Designing a nanobody against a Rhodospirillales transcriptional regulatory protein

This site posed a mixed chemical problem. Acidic side chains projected from a helix beside a nonpolar patch, and the helix ran out into a loop with exposed backbone. A binder had to cover greasy surface while supplying partners for the polar groups it cut off from water.

The target was a transcriptional regulatory protein from Rhodospirillales: MDHLDKGPGTGPAGEPGAGIVHIVDDDEPVRDSLKALLEAFSFDVRDFSSCREFLDGFDGDPRGCLVLDLHMPVMSGLEFLERHRGDLHGMPVIMVSGRGDPATFARAKEAGVVAVLEKPFDEDQLIDMLTGLLPDSV

The starting nanobody was: QLQLVESGGGLVQAGGSLRLSCTASGSTLHMGWFRQGPGKEREFVAYISKSGDITYYADSVKGRFTISRDNAKNTLYLQMNSLKSEDTAVYYCAASIKIGARRARVWGKGTRVTVSS

The predicted pose of the binder on its target:
Amino acid sequence: MDHLDKGPGTGPAGEPGAGIVHIVDDDEPVRDSLKALLEAFSFDVRDFSSCREFLDGFDGDPRGCLVLDLHMPVMSGLEFLERHRGDLHGMPVIMVSGRGDPATFARAKEAGVVAVLEKPFDEDQLIDMLTGLLPDSV
Amino acid sequence: QLQLVESGGGLVQAGGSLRLSCTASGSTLHMGWFRQGPGKEREFVAYISKSGDITYYADSVKGRFTISRDNAKNTLYLQMNSLKSEDTAVYYCAASIKIGARRARVWGKGTRVTVSS
Repeated sequence: MDHLDKGPGTGPAGEPGAGIVHIVDDDEPVRDSLKALLEAFSFDVRDFSSCREFLDGFDGDPRGCLVLDLHMPVMSGLEFLERHRGDLHGMPVIMVSGRGDPATFARAKEAGVVAVLEKPFDEDQLIDMLTGLLPDSV
Repeated sequence: QLQLVESGGGLVQAGGSLRLSCTASGSTLHMGWFRQGPGKEREFVAYISKSGDITYYADSVKGRFTISRDNAKNTLYLQMNSLKSEDTAVYYCAASIKIGARRARVWGKGTRVTVSS
């Protein structure tokens, strides 16, 4: 298998992984802005307006990351994690929230998310976490 | 240019322990460990934020491996306990750095860990 060059730096060549960042957020302007940001940093991004849309479209590859909004109609991000985490096959989850309380944040942490970022969150922090969680992609 | 130098790899029996180190030649943002086993793709092992307050582990190592860092020494650690043959791999240190307004990821050359059954 031909190996793709990894980005700047000196890491070894390897097969490209499916390092897709999945965004689930019902707020279209926020979702579009986040997608544009991540694509500017060369992430491969797929976005979804709901947890149901994500479940229907997710290919089951755990090598990516899920950026999941907490407060959404029909199925909240927390409800999704509590009921469907197994369907992620170990894919890391970063939760974002416009409003929450400590008990809700504690439940998200117990559900195994990497972190809960309160909106407006530091975009640099999100980029840092994503680059550290994903294998290199081309 | 930032350099990352791993050390601490070697041959160990299953059930044993090793501690890997990675020394950076300067300041870094987040850091982490990845590994590549024989004939396999490189996979995520562990992550630590710059402050050290956020850590995350691959399911395959959770409970057995502990990542930590000493920012005063620019050094990242991976304590590996209860090693299994499937942990055999070359382990790579990775770090994020800031270059002006941009970020870059830098990789070490790797250190080999072989777990004999």

Residues were numbered sequentially along each chain, without an antibody numbering scheme. Every structure and every effect on binding was predicted by computer, and none was measured.

In the starting model, the binder's F34, F44, Y47, I54 and Y56 covered a largely nonpolar surface that included the target's P92, V114, A115, M129 and L133 to P135. The binder's H30, R103, R105 and W107 met the helix and loop running from target D124 to D136. Each round compared a variant with the running best, initially this design, and mutations were carried forward only when the variant ranked higher.

Round 1 tested R105→L in the binder's third complementarity-determining loop, CDR3, where the arginine had hydrogen-bonded to the backbone of target T131 and L134. The predicted effect was strongly negative. The variant could not be placed reliably on the target, probably because a leucine side chain has no hydrogen bond donor to offer the backbone at the end of the helix.

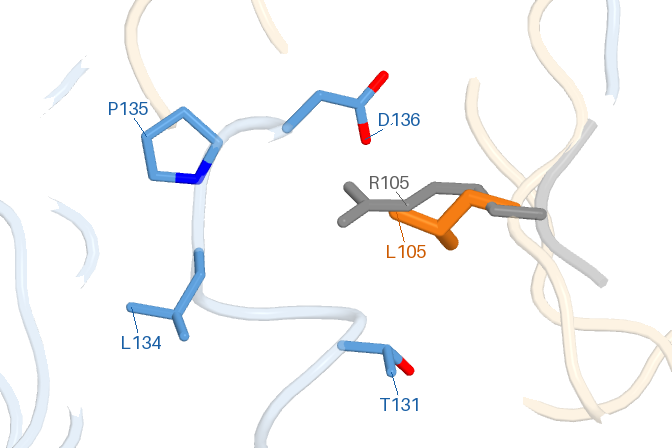
R105→L is overlaid on the earlier pose, with the old side chain gray, the new one orange, and target T131, L134, P135 and D136 blue. The close-ups each come from a single predicted structure, whose polar contacts are dashed; a bond that most other predictions lack is treated as absent in the text.

In round 2 the mutation was Y47→V, at the start of the binder's CDR2. The tyrosine had rested against target M129, G132 and L133. This had a large negative predicted effect and left the binding geometry uncertain. Valine is nonpolar, but was presumably too short to cover the surface that the ring had spanned.

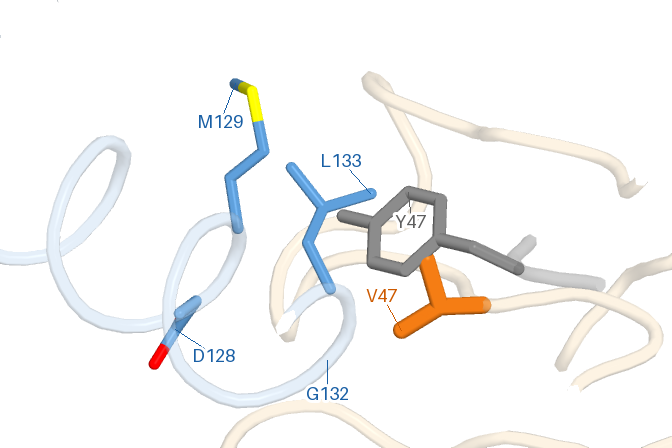
Y47→V is shown with target D128, M129, G132 and L133.

Round 3 introduced S96→R early in CDR3, where the serine had only grazed target D128. The predicted effect was sharply negative, and no dependable complex emerged. An arginine near an aspartate might have formed a salt bridge, but there may have been too little room for so long a side chain.

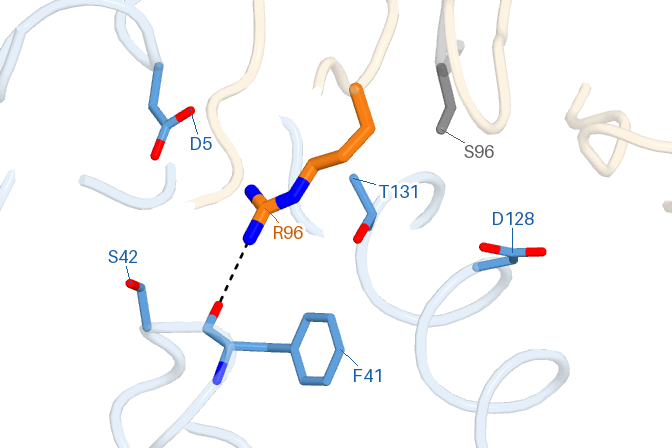
S96→R is shown with target residues including F41, D128 and T131.

Round 4 made L29→I in CDR1, replacing a leucine that lightly brushed target D128. The predicted effect was neutral, so leucine stayed. Isoleucine sat more firmly against that aspartate, while binder Y56 lost contact with target L133. These small changes may have offset each other.

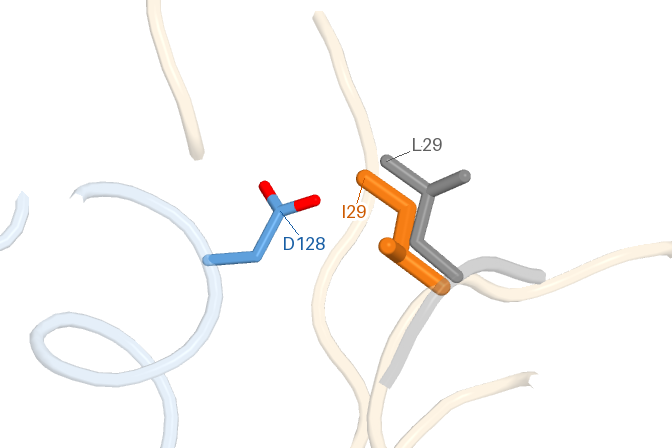
L29→I appears beside target D128.

Round 5 combined L29→N with Y56→Q. The leucine had lain at the edge of target D128, and the tyrosine, at the far end of CDR2, had covered target P92, V114 and L133. Together the mutations had a strongly negative predicted effect, with no trustworthy placement of the binder. Removing a ring from a nonpolar patch was a plausible cause, though neither mutation was tested alone.

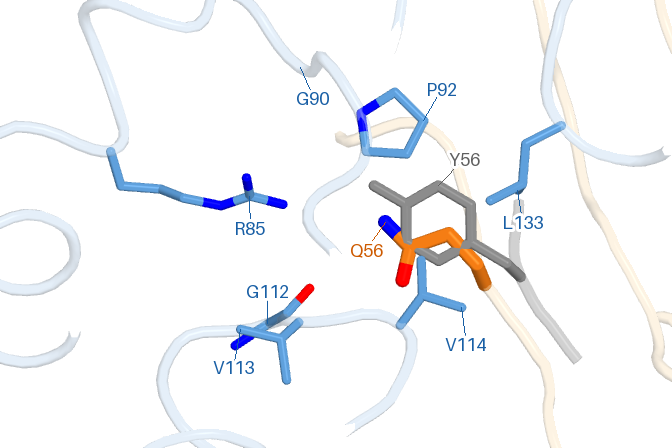
Y56→Q is shown with target residues including P92, V114 and L133.

Round 6 returned to the binder serine that skimmed target D128, this time with S96→K. The predicted effect was negative by a wide margin, and the model gave no reliable arrangement. Lysine and arginine are both long and positively charged, so their shared result suggested that attraction to the aspartate could not make up for crowding.

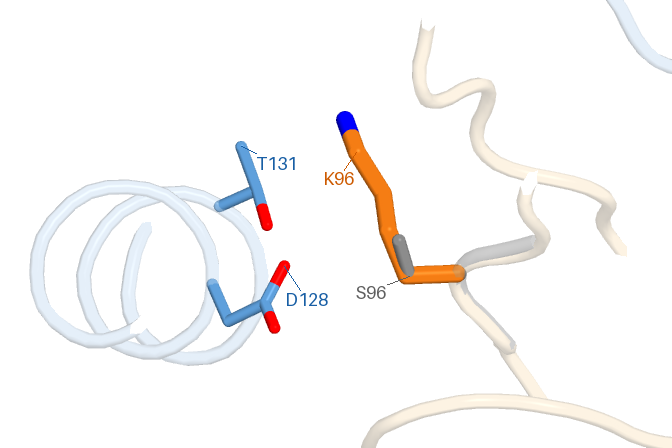
S96→K is overlaid on the earlier pose near target D128 and T131.

In round 7, Y47→S replaced the binder ring that lay over target M129, G132 and L133. A large negative predicted effect followed, and the new contacts could not be assigned with confidence. Serine retained a hydroxyl and valine had retained nonpolar character, yet neither sufficed, which pointed to the size and reach of the tyrosine.

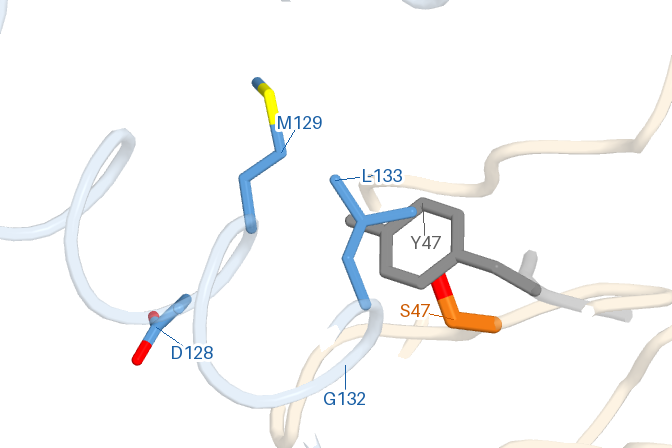
Y47→S appears with target D128, M129, G132 and L133.

Round 8 tested Y56→D alone, at the binder position facing target P92, V114 and L133. Its predicted effect was strongly negative, with no convincing bound structure. Aspartate offers little packing surface and is costly to strip of water, so it probably suited this patch poorly. Loss of the same ring could also have accounted for round 5.

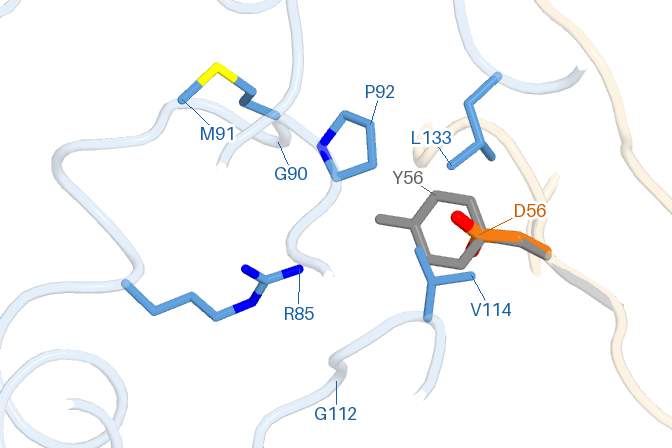
Y56→D is overlaid on the earlier pose among target residues including R85, P92, V114 and L133.

Round 9 paired Y47→E with R103→F in CDR3. The tyrosine had contacted target M129, G132 and L133, while the arginine had formed salt bridges with target D124 and D128. For the pair, the predicted effect was heavily negative, and the binder's position was unresolved. Earlier substitutions of binder Y47 had been damaging by themselves, so little could be inferred about the phenylalanine.

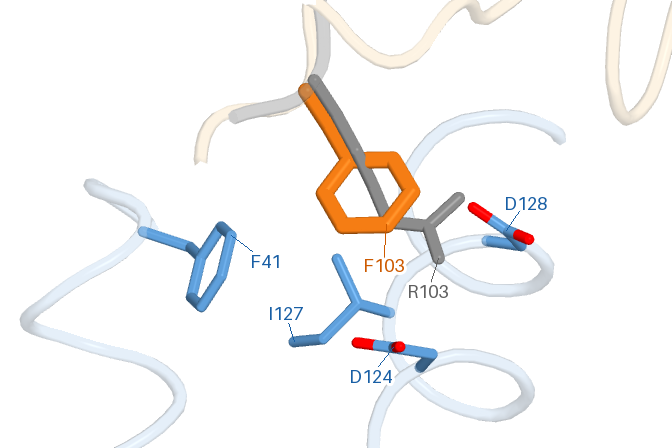
R103→F is overlaid on the earlier pose with target F41, D124, I127 and D128.

Round 10 made R105→K, exchanging the binder arginine that bonded to the backbone of target T131 and L134. The predicted effect was strongly positive, and this variant became the running best. Lysine kept the bond to the target's T131 backbone. Binder H30 and Y47 gained hydrogen bonds to target D128, although H30 lost its bond to target G132 and Y47 its packing against target L133. Set beside the leucine result, this suggested a need for a positively charged donor, with the slimmer lysine perhaps letting its neighbors settle differently. The contacts did not fully explain the size of the gain.

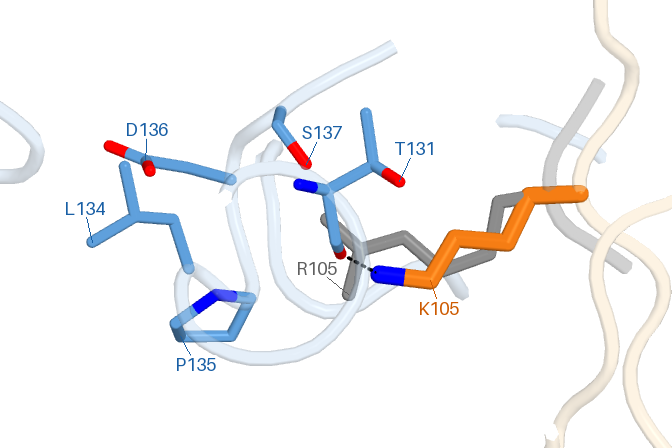
R105→K is shown with target T131 and L134 to S137.

Round 11 changed adjacent CDR3 residues, R103→Y and A104→I. In the running best, the arginine had bonded to the backbone of target D124 and formed a salt bridge with target D128, while the alanine had no consistent partner. The predicted effect was positive, and both mutations were carried forward. Tyrosine lay against target F41, D124, I127 and D128 and hydrogen-bonded to the side chain and backbone of D124. Isoleucine only grazed target V138. Elsewhere, binder L29 and H30 engaged target D128 more closely, and binder Y47 traded its bond to that aspartate for renewed contact with target L133. The new ring's broad packing seemed the likelier source of the gain, but the paired change left the credit undivided.

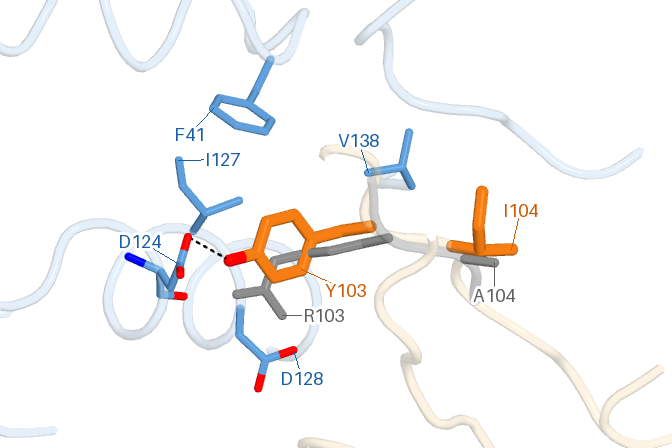
R103→Y and A104→I appear with target F41, D124, I127, D128 and V138.

Round 12 brought together L29→Y and K98→Q. The leucine had packed against target D128, and the lysine, in CDR3, had formed a salt bridge with target D124. Their joint predicted effect was negative. Tyrosine still touched target D128, but glutamine found no lasting contact, and hydrogen bonds from binder Y103 to target D124 and from binder Y56 to target R85 disappeared. The lost charge pair was a reasonable explanation, though the bulkier residue in CDR1 could have contributed.

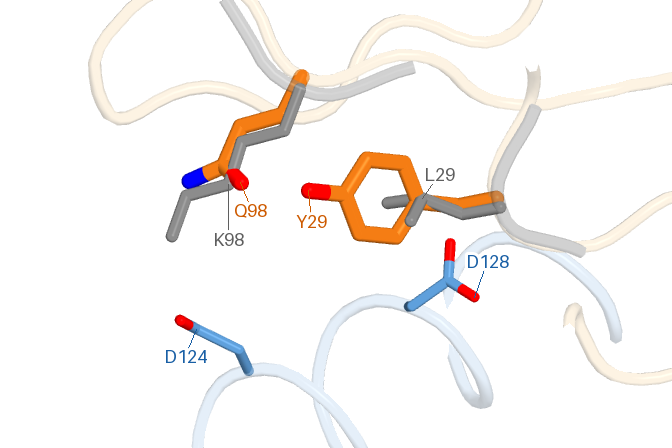
L29→Y and K98→Q are shown with target D124 and D128.

Round 13 tested S96→V, at a binder serine that by then hydrogen-bonded to target D128. The predicted effect was large and negative. Valine packed against target T131, the binder shifted, and binder K62 came close to the like-charged target R85. Together with the arginine and lysine results, this implied that the position called for both small size and a hydroxyl.

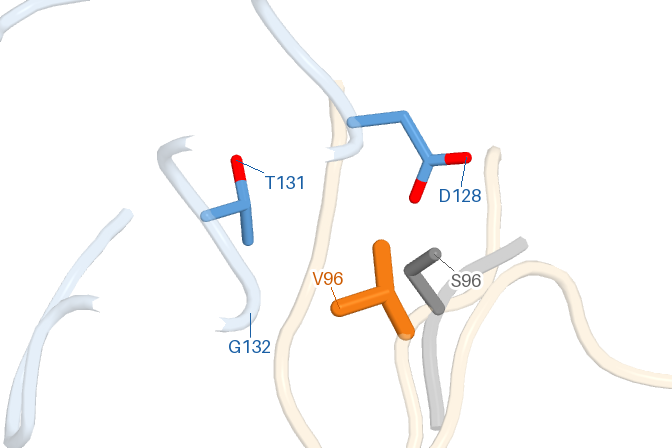
S96→V appears with target D128, T131 and G132.

In round 14, A101→G removed a CDR3 methyl group from a residue in marginal contact with target F41. The predicted effect was negligible, and alanine was retained. Glycine made the same faint contact, suggesting that the methyl contributed little. The bond from binder Y56 to target R85 vanished here too, so its loss was unlikely to explain the previous two rounds.

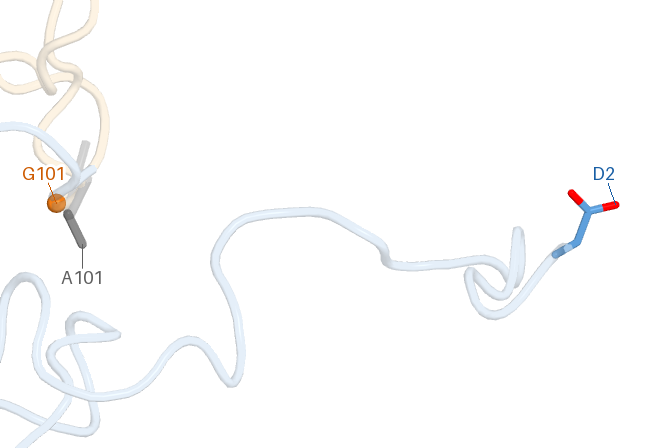
A101→G is shown with target D2.

Round 15 made Y103→K, replacing the binder tyrosine that spanned target F41, D124, I127 and D128. The predicted effect proved strongly negative. Lysine preserved only the hydrogen bond to the backbone of target D124. Even beside acidic residues, a positive charge apparently could not replace the ring's packing and its hydroxyl. Because binder I104 was unchanged, this comparison gave direct support to tyrosine over lysine.

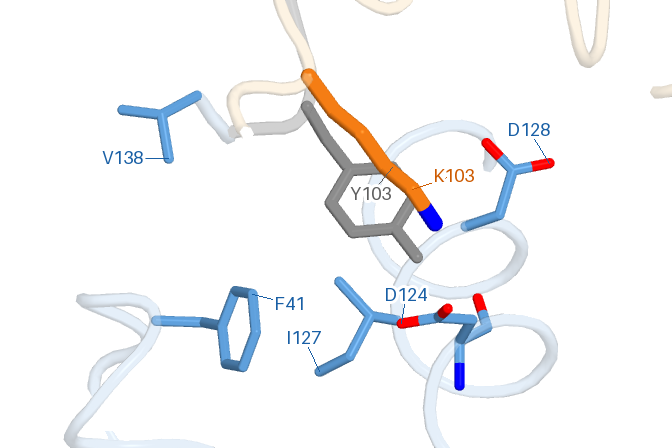
Y103→K appears with target F41, D124, I127, D128 and V138.

Round 16 introduced H30→S in CDR1. The histidine had hydrogen-bonded with target D128 and pressed against target D128, T131 and G132. A positive predicted effect made this variant the running best. Serine kept the hydrogen bonding but gave up the packing. Binder S96 now reached target T131, and binder K105 packed against target G132 and bonded to its backbone, although binder Y103 lost its bond to the target's D124 backbone. The smaller residue may have let its neighbors approach the helix more closely.

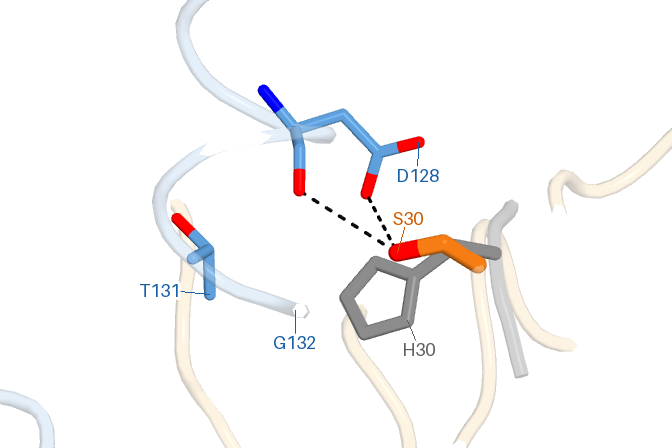
H30→S is shown with target D128, T131 and G132.

Round 17 tested I54→R in CDR2, where isoleucine had made glancing contacts with target V114, A115, Q125 and M129. The predicted effect was negative, so isoleucine remained. Arginine packed against target A115 but gained no charged partner, and probably paid a price for bringing its charge to a mostly nonpolar surface.

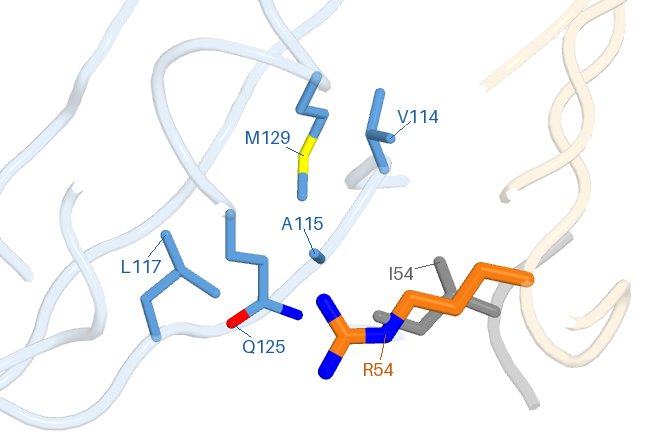
I54→R appears with target V114, A115, L117, Q125 and M129.

The best design overall was the round 16 variant, which carried H30→S, R103→Y, A104→I and R105→K and ranked far above the start in predicted binding. Its sequence was: QLQLVESGGGLVQAGGSLRLSCTASGSTLSMGWFRQGPGKEREFVAYISKSGDITYYADSVKGRFTISRDNAKNTLYLQMNSLKSEDTAVYYCAASIKIGARYIKVWGKGTRVTVSS

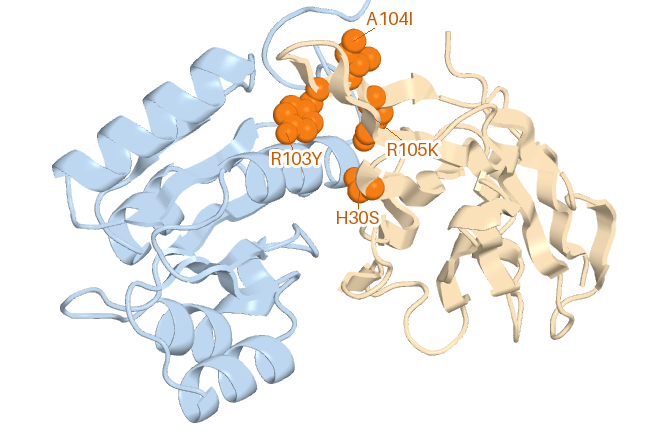
The whole final complex is shown with the target pale blue, the binder pale orange, and side chains that differ from the start as orange spheres.

On the nonpolar side of this confidently modelled interface, the predictions favored broad aromatic side chains: binder Y47 over target M129, G132 and L133, and binder Y56 over target P92, V113 and V114. Binder F34 and F44 extended that cover across target L133 to P135, though neither was varied.

Along the acidic helix, they favored small hydroxyl residues at binder positions 30 and 96, both bonding to target D128, and a tyrosine at binder position 103 that joined packing on target F41 and I127 with a hydrogen bond to target D124. Lysine was preferred at binder position 105, against the backbone of target T131, G132 and L134, and less certainly at binder position 98, opposite target D124. Conservative changes at binder positions 29 and 101 made little difference.

The predictions argued against smaller or acidic replacements for binder Y47 and Y56, against enlarging binder S96, and against removing the side-chain donor at binder position 105. They also disfavored adding positive charge at binder positions 54, 96 or 103 simply because the target was acidic. Charge appeared useful only where the side chain fitted and had a partner within reach.